# Side-chain replacements in a minibinder against a bacterial hydrogenase maturation protease

Target sequence: MTMRTLIAGFGNVLLSDDGFGVEVVKRLAGSALPAHVETMDVGIGGMDLVLRLMEGFEAIIVVDAVSRGESPGTLYCFAPDAADIHLGAGERIYPHFAEPTRSMKLASVLGYLPDNVTVVGCEPASCELGMSLTHAVDTAADRAVETICKMVGYAG

Starting binder, 67 residues: MISLKDALELMVEQYEESFNEEAFLKFLKALIKKFRRQGDDDEVEYFEDAENFDEAYEAVLEYIENN

Modelled complex:
């Protein structure tokens, strides 16, 4: 059964590895994805994600930097509980940046968050000012693309 | 079960990150529709008369403050 799926990339591309989610989505846009799979560069625009979900999706894959204290480049793949969603750039407060947790909570409240939610996260090495991923996270981005393609299948 | 106040607070938080007025209005309309289906017509009717973002945003903030 094919599920209309949105792959949403979060993060600030001006903060090095915090751009992981956006970079993964950019690489996926160059891939042969199934027709029922769409990508979205959310960046820091979480409200735009909610608007997109109001068009109706059966699944969402959230791609974001996730700090859990593992080695940089470590990939995470998990299904969050909507009541306990804690996503984004770890424990720091970023008042001007998007936070997937709040976006997904709002989508859920409005009745547009799909039941099938998966997070593909990567442990950052650096979120200092910079426009490119560190080597460890850049390598992990390719692995994340491969993982996501397996989740949604290839065109064909 | 989330309250109307909690839902409106989430909307304000999202607005403060994006500053997308059109999205805010669409979310408010969707929220009104959802709560009306639940039988909470009186609470959400307060917001239906807003003619622009400024009126809607002020009404939302006032509701949050008073509830």
């Amino acid at each position: 059964m094919t599920m209309r799926t949105l792959i949403a990339g979060f993060g600030n591309v001006l903060l090095s590895d915090d751009g992981f989610g956006v970079e993964v989505v950019k690489r996926l846009a160059g891939s042969a994805l199934p027709a029922h799979v769409e990508t979205m560069d959310v960046g820091i625009g979480g409200m735009d994600l909610v608007l997109r979900l109001m068009e109706g999706f059966e699944a969402i894959i959230v791609v974001d930097a996730v700090s859990r204290g593992e080695s940089p480049g470590t990939l995470y793949c998990f299904a969050p509980d909507a009541a306990d969603i804690h996503l984004g750039a770890g424990e720091r407060i970023y008042p001007h940046f998007a936070e997937p947790t709040r976006s997904m909570k709002l989508a859920s409240v409005l009745g547009y968050l799909p039941d099938n939610v998966t997070v593909v996260g990567c442990e950052p090495a650096s979120c200092e000012l910079g426009m490119s991923l560190t080597h460890a996270v850049d390598t992990a981005a390719d692995r994340a693309v491969e993982t996501i393609c397996k989740m949604v299948g290839y065109a064909g | 079960m989330i309250s109307l106040k909690d839902a409106l607070e989430l909307m304000v938080e999202q607005y403060e990150e994006s500053f997308n007025e059109e999205a805010f209005l669409k979310f408010l309309k969707a929220l009104i529709k959802k709560f009306r289906r639940q039988g909470d017509d009186d609470e959400v009717e307060y917001f239906e008369d807003a003619e622009n973002f400024d009126e809607a945003y002020e009404a939302v903030l006032e509701y949050i403050e008073n509830n």

The target site combines helical residues, including M47, V50, L51, M54, R102, S103, K105, L106, V109 and L110, with loop residues such as I44, G46 and E99. The binder faces it mainly through helices 1 and 2. All structures and outcomes are computed, so effects on binding are plausible estimates, not measurements.

Each round modifies the parent sequence, the best design so far. Replacement positions always refer to the binder.

## Round 1

Helix 1 receives L to G at position 10, E to D at 13 and 16, and E to V at 17. L10 packs against target K105 and L106; E13 touches target R102, E17 forms a salt bridge with it, and E16 has no steady partner. Predicted binding is far weaker, with no reliable pose. Lost packing and glycine's poor helix propensity may contribute.

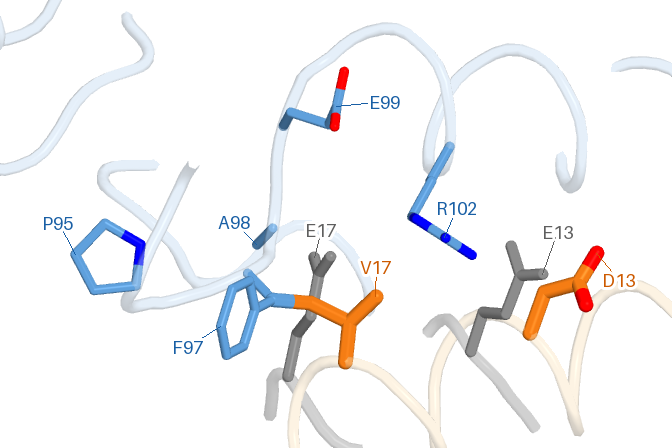
E to V at 17 and E to D at 13 near target E99 and R102, with old side chains gray, new ones orange and target residues blue, as in all close-ups. Dashes in these pictures mark polar contacts in a single prediction; some don't hold up in repeat predictions, and the text doesn't count them.

## Round 2

The replacement is A to S at position 23, where helix 2 meets target M47 and L51. The variant ranks far worse and cannot be placed confidently. A hydroxyl is probably costly against these nonpolar side chains.

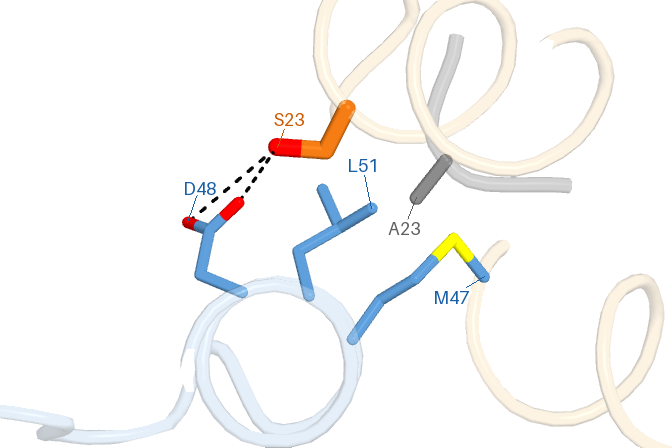
A to S at 23 beside target M47, D48 and L51.

## Round 3

L to Q at position 10 alters the residue lying against target K105 and L106. This is predicted to weaken binding. Glutamine only grazes both, suggesting that its polar amide cannot reproduce leucine's packing.

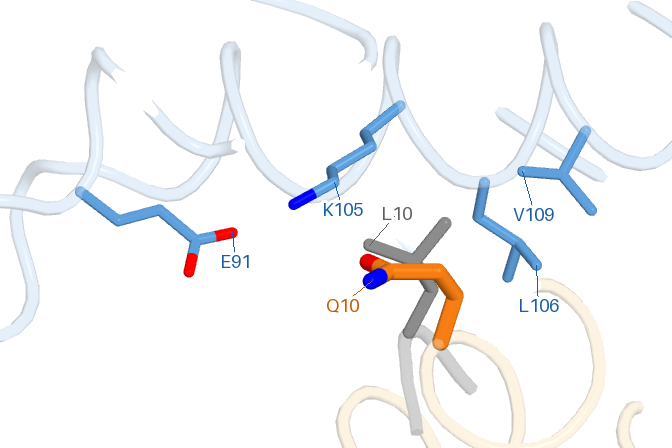
L to Q at 10 with target K105, L106 and V109.

## Round 4

This round combines Q to N at position 14, E to M at 17, S to F at 18 and A to F at 30. Binder Q14 hydrogen-bonds to the target's M47 backbone, E17 pairs with its R102, S18 touches its M47, and A30 brushes its M54 and L110. The set is predicted to impair binding severely. No dependable pose emerges, and no single cause can be identified.

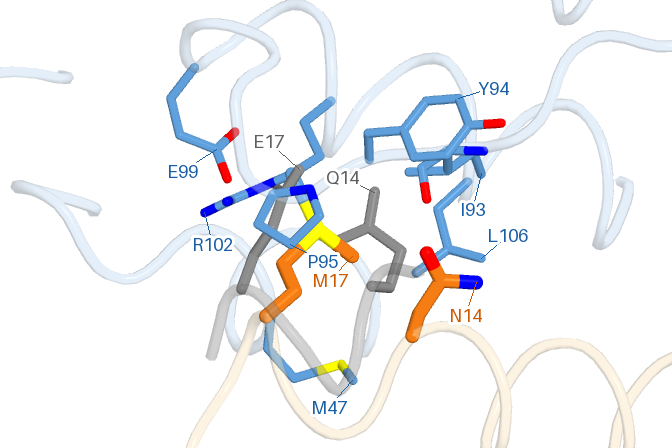
E to M at 17 and Q to N at 14 near target M47, E99 and R102.

## Round 5

The replacements are I to V at position 2, A to W at 7, A to I at 23 and F to Y at 24. I2 contacts target V109, A7 grazes target L106 and V109, and A23 meets target M47 and L51; F24 makes no steady contact. The design ranks far worse and lacks a confident pose. Enlarging both alanines may crowd the interface.

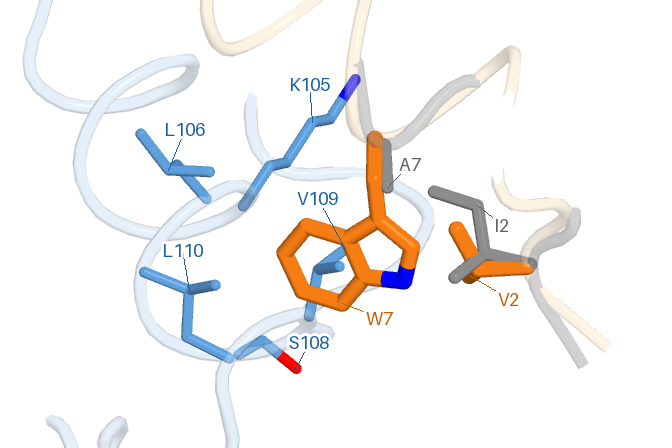
A to W at 7 and I to V at 2, overlaid on the parent's pose near target L106 and V109.

## Round 6

Here the replacements are I to M at position 2, Q to R at 14, E to I at 17 and D to E at 54. I2 rests on target V109 and Q14 on target L106, also bonding to the M47 backbone. E17 pairs with target R102 but lies near the like-charged E99; binder D54 has no steady partner.

Predicted binding is stronger, and this becomes the parent sequence. M2 additionally reaches target K105. R14 forms a salt bridge with target E99, though close to the positive R102, and I17 packs on target I44 and G46. Relieved repulsion at E99 and added nonpolar contact may help, but the contributions are inseparable.

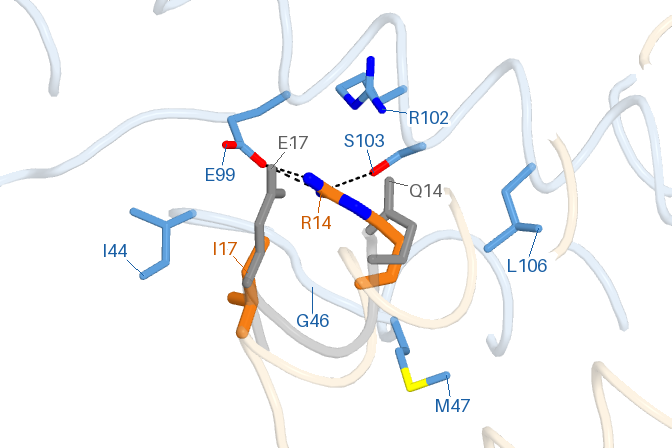
Q to R at 14 and E to I at 17 with target I44, G46, E99 and R102.

## Round 7

The next set is M to L at position 11, R to E at 14, F to M at 27 and K to R at 34. M11 touches target L106, R14 pairs with target E99, F27 covers the hydrophobic patch around target V50, and K34 skims target V109.

The combination ranks better and is carried forward. E14 forms a salt bridge with target R102 and hydrogen-bonds to the S103 side chain and the backbone of G46, M47 and S103. L11 keeps its predecessor's contact, M27 covers less of the patch, and R34 remains peripheral. The new polar network plausibly explains the gain, although it is not tested alone.

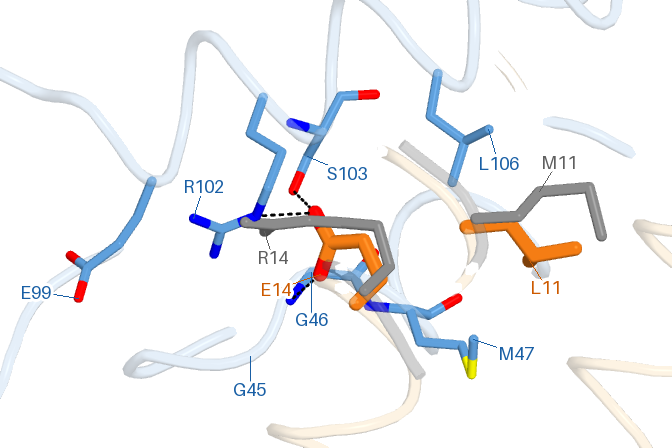
R to E at 14 and M to L at 11 with target G46, M47, R102, S103 and L106.

## Round 8

L to Y at position 31 changes a helix 2 residue packed against target V109 and L110. It is predicted to be very harmful, leaving no trustworthy pose. The larger, polar-tipped ring probably does not fit.

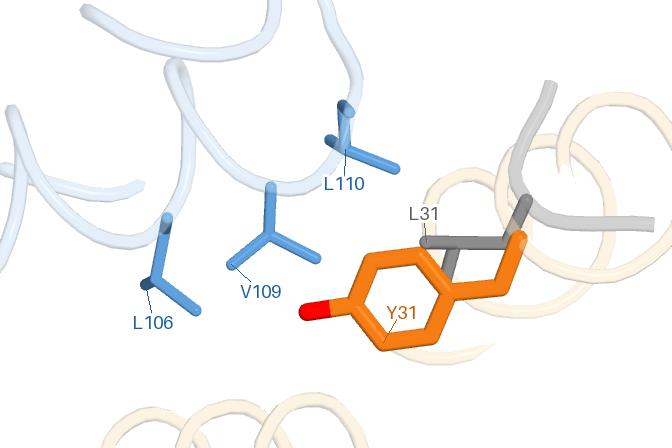
L to Y at 31 beside target V109 and L110.

## Round 9

This round tests E to R at position 14, Y to E at 15, M to L at 27 and F to T at 35. E14 holds the polar network, Y15 grazes target M47, M27 sits on the hydrophobic patch, and F35 touches target V109. Predicted binding is much weaker. R14 pairs with target E99 instead of R102, L27 loses target L110, and E15 and T35 make no steady contact. Arginine at 14 appeared in an earlier gain, so context or the other losses probably matter.

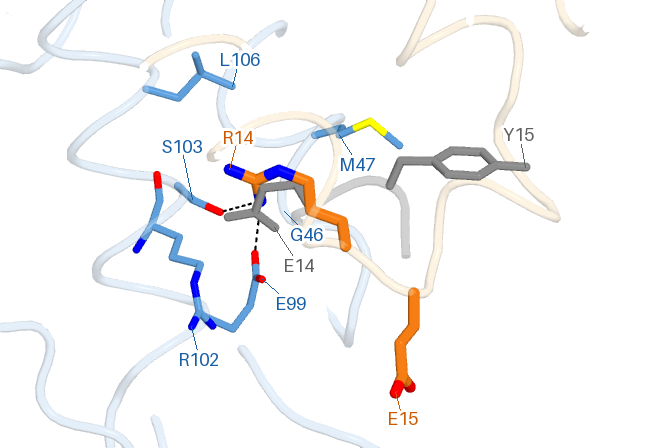
E to R at 14 and Y to E at 15 near target M47, E99 and R102, with the parent overlaid on the new pose.

## Round 10

The replacements are L to Y at position 11, E to D at 14, I to Q at 17 and A to I at 23. The old residues contact target L106, R102, I44 and L51, respectively, among others. This variant ranks far worse, with its pose uncertain. Aspartate may be too short for glutamate's hydrogen bonds, among other possible causes.

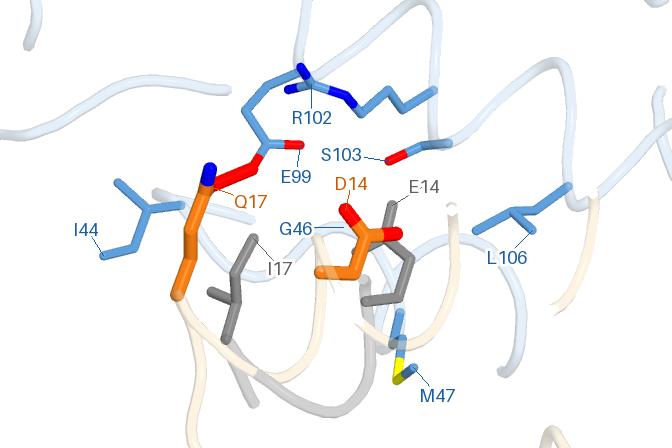
E to D at 14 and I to Q at 17 near target I44, R102 and S103.

## Round 11

Aromatic residues enter through M to F at positions 2 and 27, A to Y at 30 and L to Y at 31. The old side chains line the target surface from M47 and M54 to V109 and L110. The set is predicted to weaken binding sharply and gives no confident placement. Y31 could suffice, given round 8, whereas the starting binder accommodates F27.

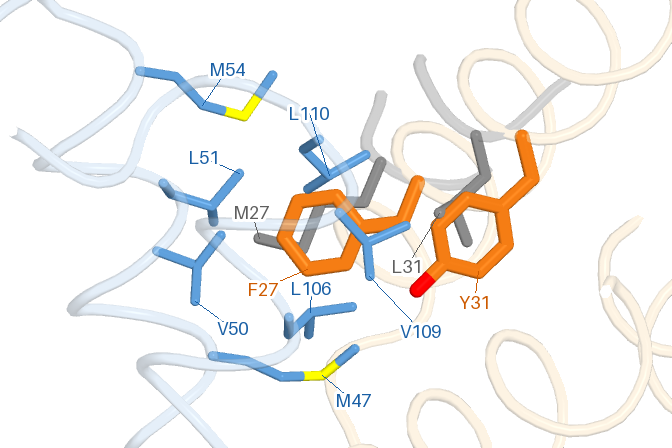
M to F at 27 and L to Y at 31 with target M47, V50, V109 and L110.

## Round 12

This round introduces A to L at positions 7 and 23, L to M at 11 and S to M at 18. A7 touches target V109, L11 target L106, and S18 and A23 target M47. Predicted binding is far weaker, and the pose is unresolved. Enlarging three small contact residues may hold the helices off the target.

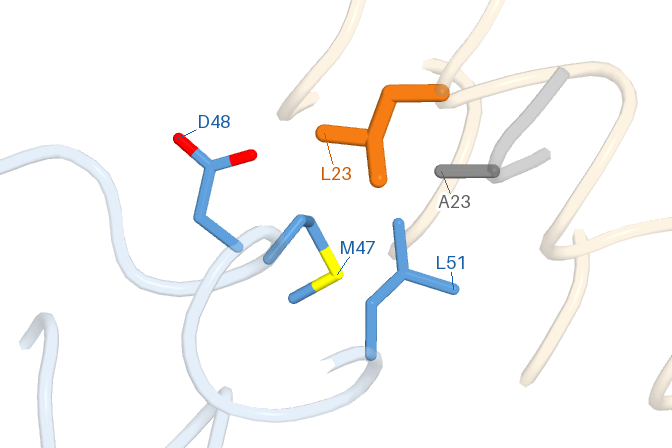
A to L at 23 beside target M47 and L51.

## Round 13

The replacements are L to R at position 10, I to N at 17, A to F at 30 and F to Y at 35. L10 packs on target R102, K105 and L106, I17 on target I44, and F35 on target V109; A30 grazes target M54 and L110. The design ranks far worse, without a reliable pose. Charge repulsion between binder R10 and target R102 and K105 may contribute.

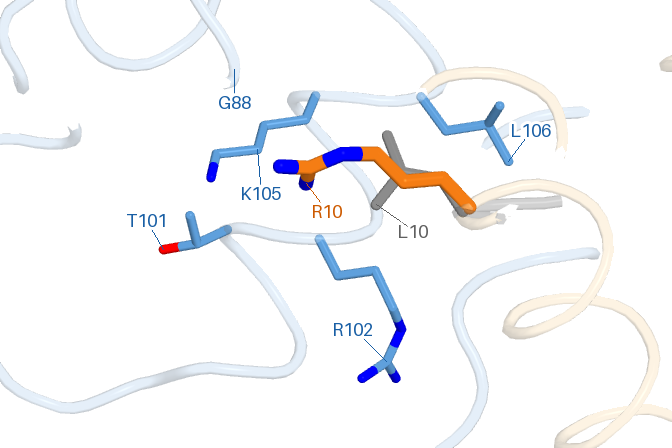
L to R at 10, overlaid on the parent's pose near target R102 and K105.

## Round 14

L to I at position 10 places an isomer against target R102, K105 and L106. It is predicted to impair binding greatly. I10 loses target K105, while binder E14 loses its contact with target L106 and its bond to the S103 backbone. Branching nearer the backbone may shift helix 1, suggesting that shape matters as well as hydrophobicity.

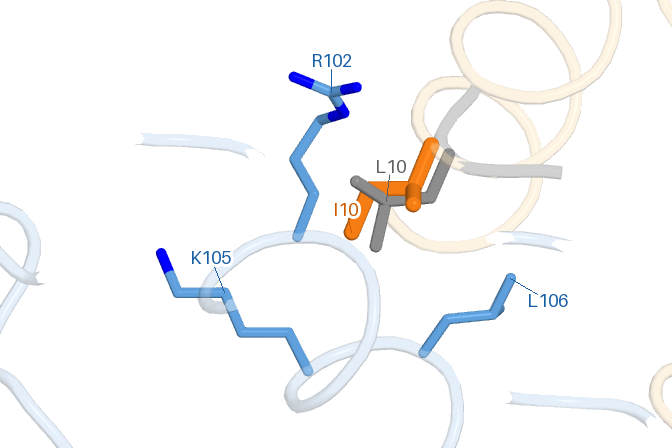
L to I at 10 with target R102, K105 and L106.

## Round 15

The replacements are A to G at position 7, A to E at 23, F to M at 24 and K to R at 26. A7 contacts target V109, A23 target M47 and L51, and K26 target M54; F24 brushes target M47. Predicted binding is much weaker, and no pose is convincing. A charge at the nonpolar contact of position 23 is one likely liability.

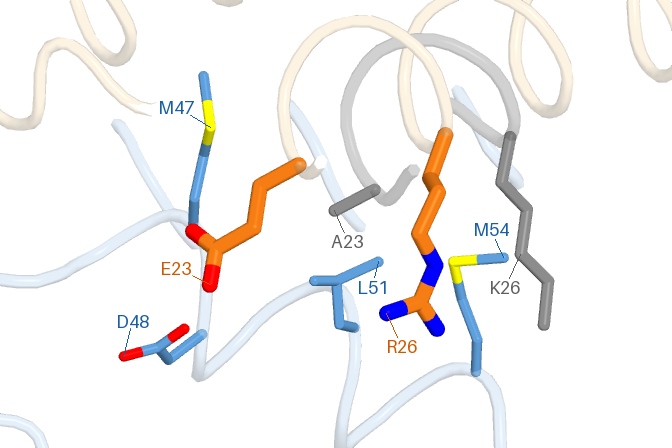
A to E at 23 and K to R at 26 near target D48, L51 and M54.

## Round 16

I to V at position 17 shortens the side chain resting on target I44. The replacement is predicted to be harmless but offers no gain, so the parent sequence stays. V17 only grazes target I44 and R102, suggesting that close packing here is dispensable.

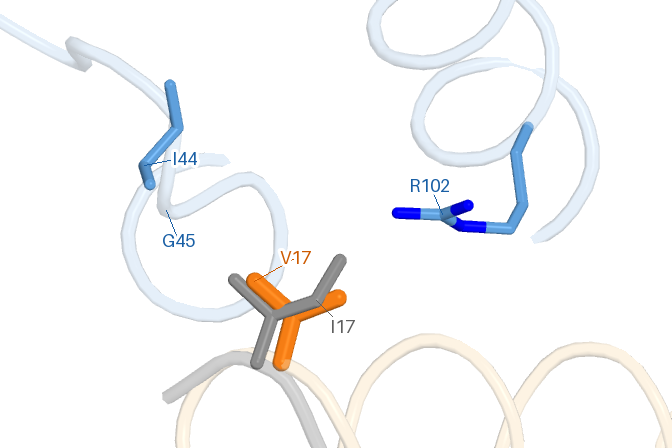
I to V at 17 near target I44 and R102.

## Round 17

A to I at position 30 enlarges a residue that scarcely reaches target M54 and L110. This is predicted to strengthen binding and is retained. I30 packs against both, apparently filling a hydrophobic gap. Aromatic residues here appeared only in combinations that ranked far worse, so their own effect is unknown.

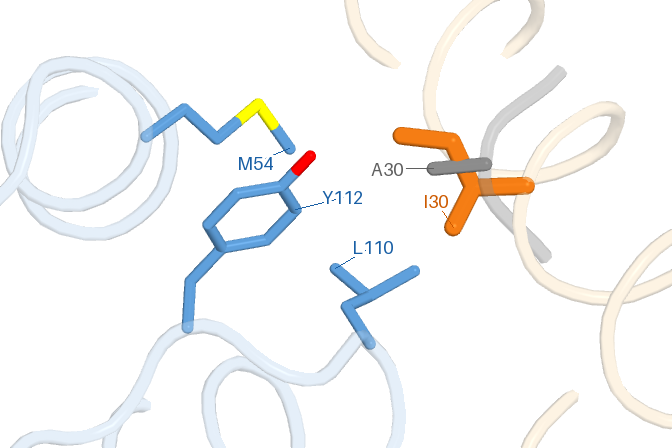
A to I at 30 with target M54, L110 and Y112.

## Round 18

M to I at position 27 alters the residue spanning target M47, V50, L51, M54 and L110. The variant ranks far worse. I27 gains target L106 but loses M54 and L110, and binder L11 and E14 both lose target L106. The shorter, branched side chain probably changes how both helices sit.

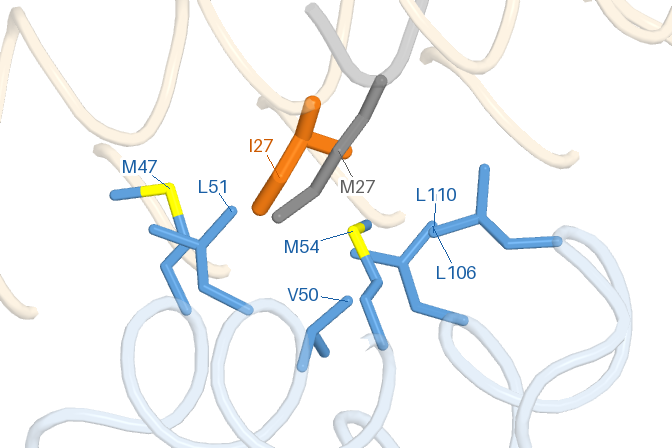
M to I at 27 among target M47, V50, L51, M54 and L110.

## Round 19

N to D at position 52 changes a binder loop residue with no steady target contact. Predicted binding is essentially unchanged, and the replacement is not kept. Aspartate likewise finds no partner.

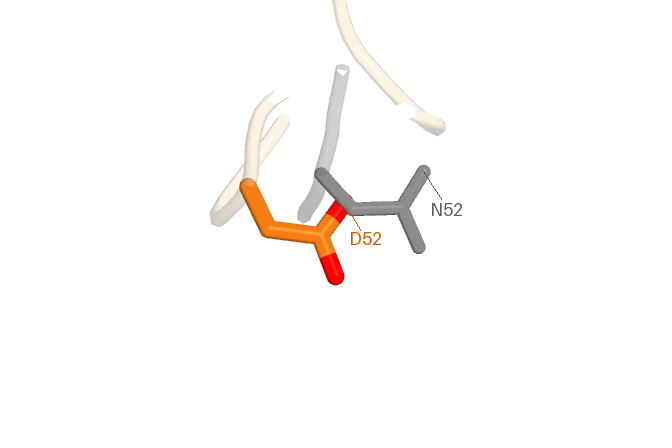
N to D at 52, with no target residue near enough to draw.

## The resulting design and what the target favors

The best design carries the replacements of rounds 6, 7 and 17, with E superseding R at position 14. It ranks far better than the starting binder, and its predicted interface is confident.

Final sequence: MMSLKDALELLVEEYEISFNEEAFLKMLKILIKRFRRQGDDDEVEYFEDAENFEEAYEAVLEYIENN

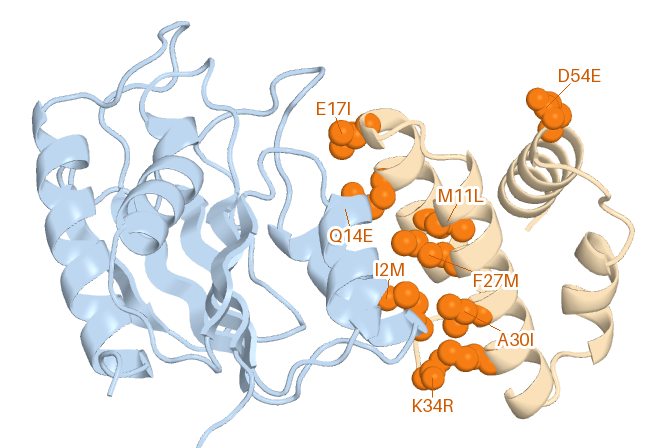
The final complex, with the target pale blue, the binder pale orange and side chains that differ from the start as orange spheres.

The predictions favor a closely fitted nonpolar face around one polar anchor. On binder helix 1, they favor leucine at 10 against target R102, K105 and L106, and glutamate at 14 engaging target R102, S103 and the M47 backbone, although that glutamate's benefit is never isolated. Position 17 accepts isoleucine or valine.

On helix 2, they favor alanine at 23 against target M47 and L51, a long-reaching methionine at 27, isoleucine at 30 against target M54 and L110, and leucine at 31 against target V109 and L110. Binder M2, A7, R34 and F35 complete the cover over target V109.

The replacements to avoid, on these predictions, are polar residues at 10 or 23, isoleucine at 10 or 27, and tyrosine at 31. Added bulk at 7, 18 and 23 also looks unfavorable, though that evidence comes only from combined replacements.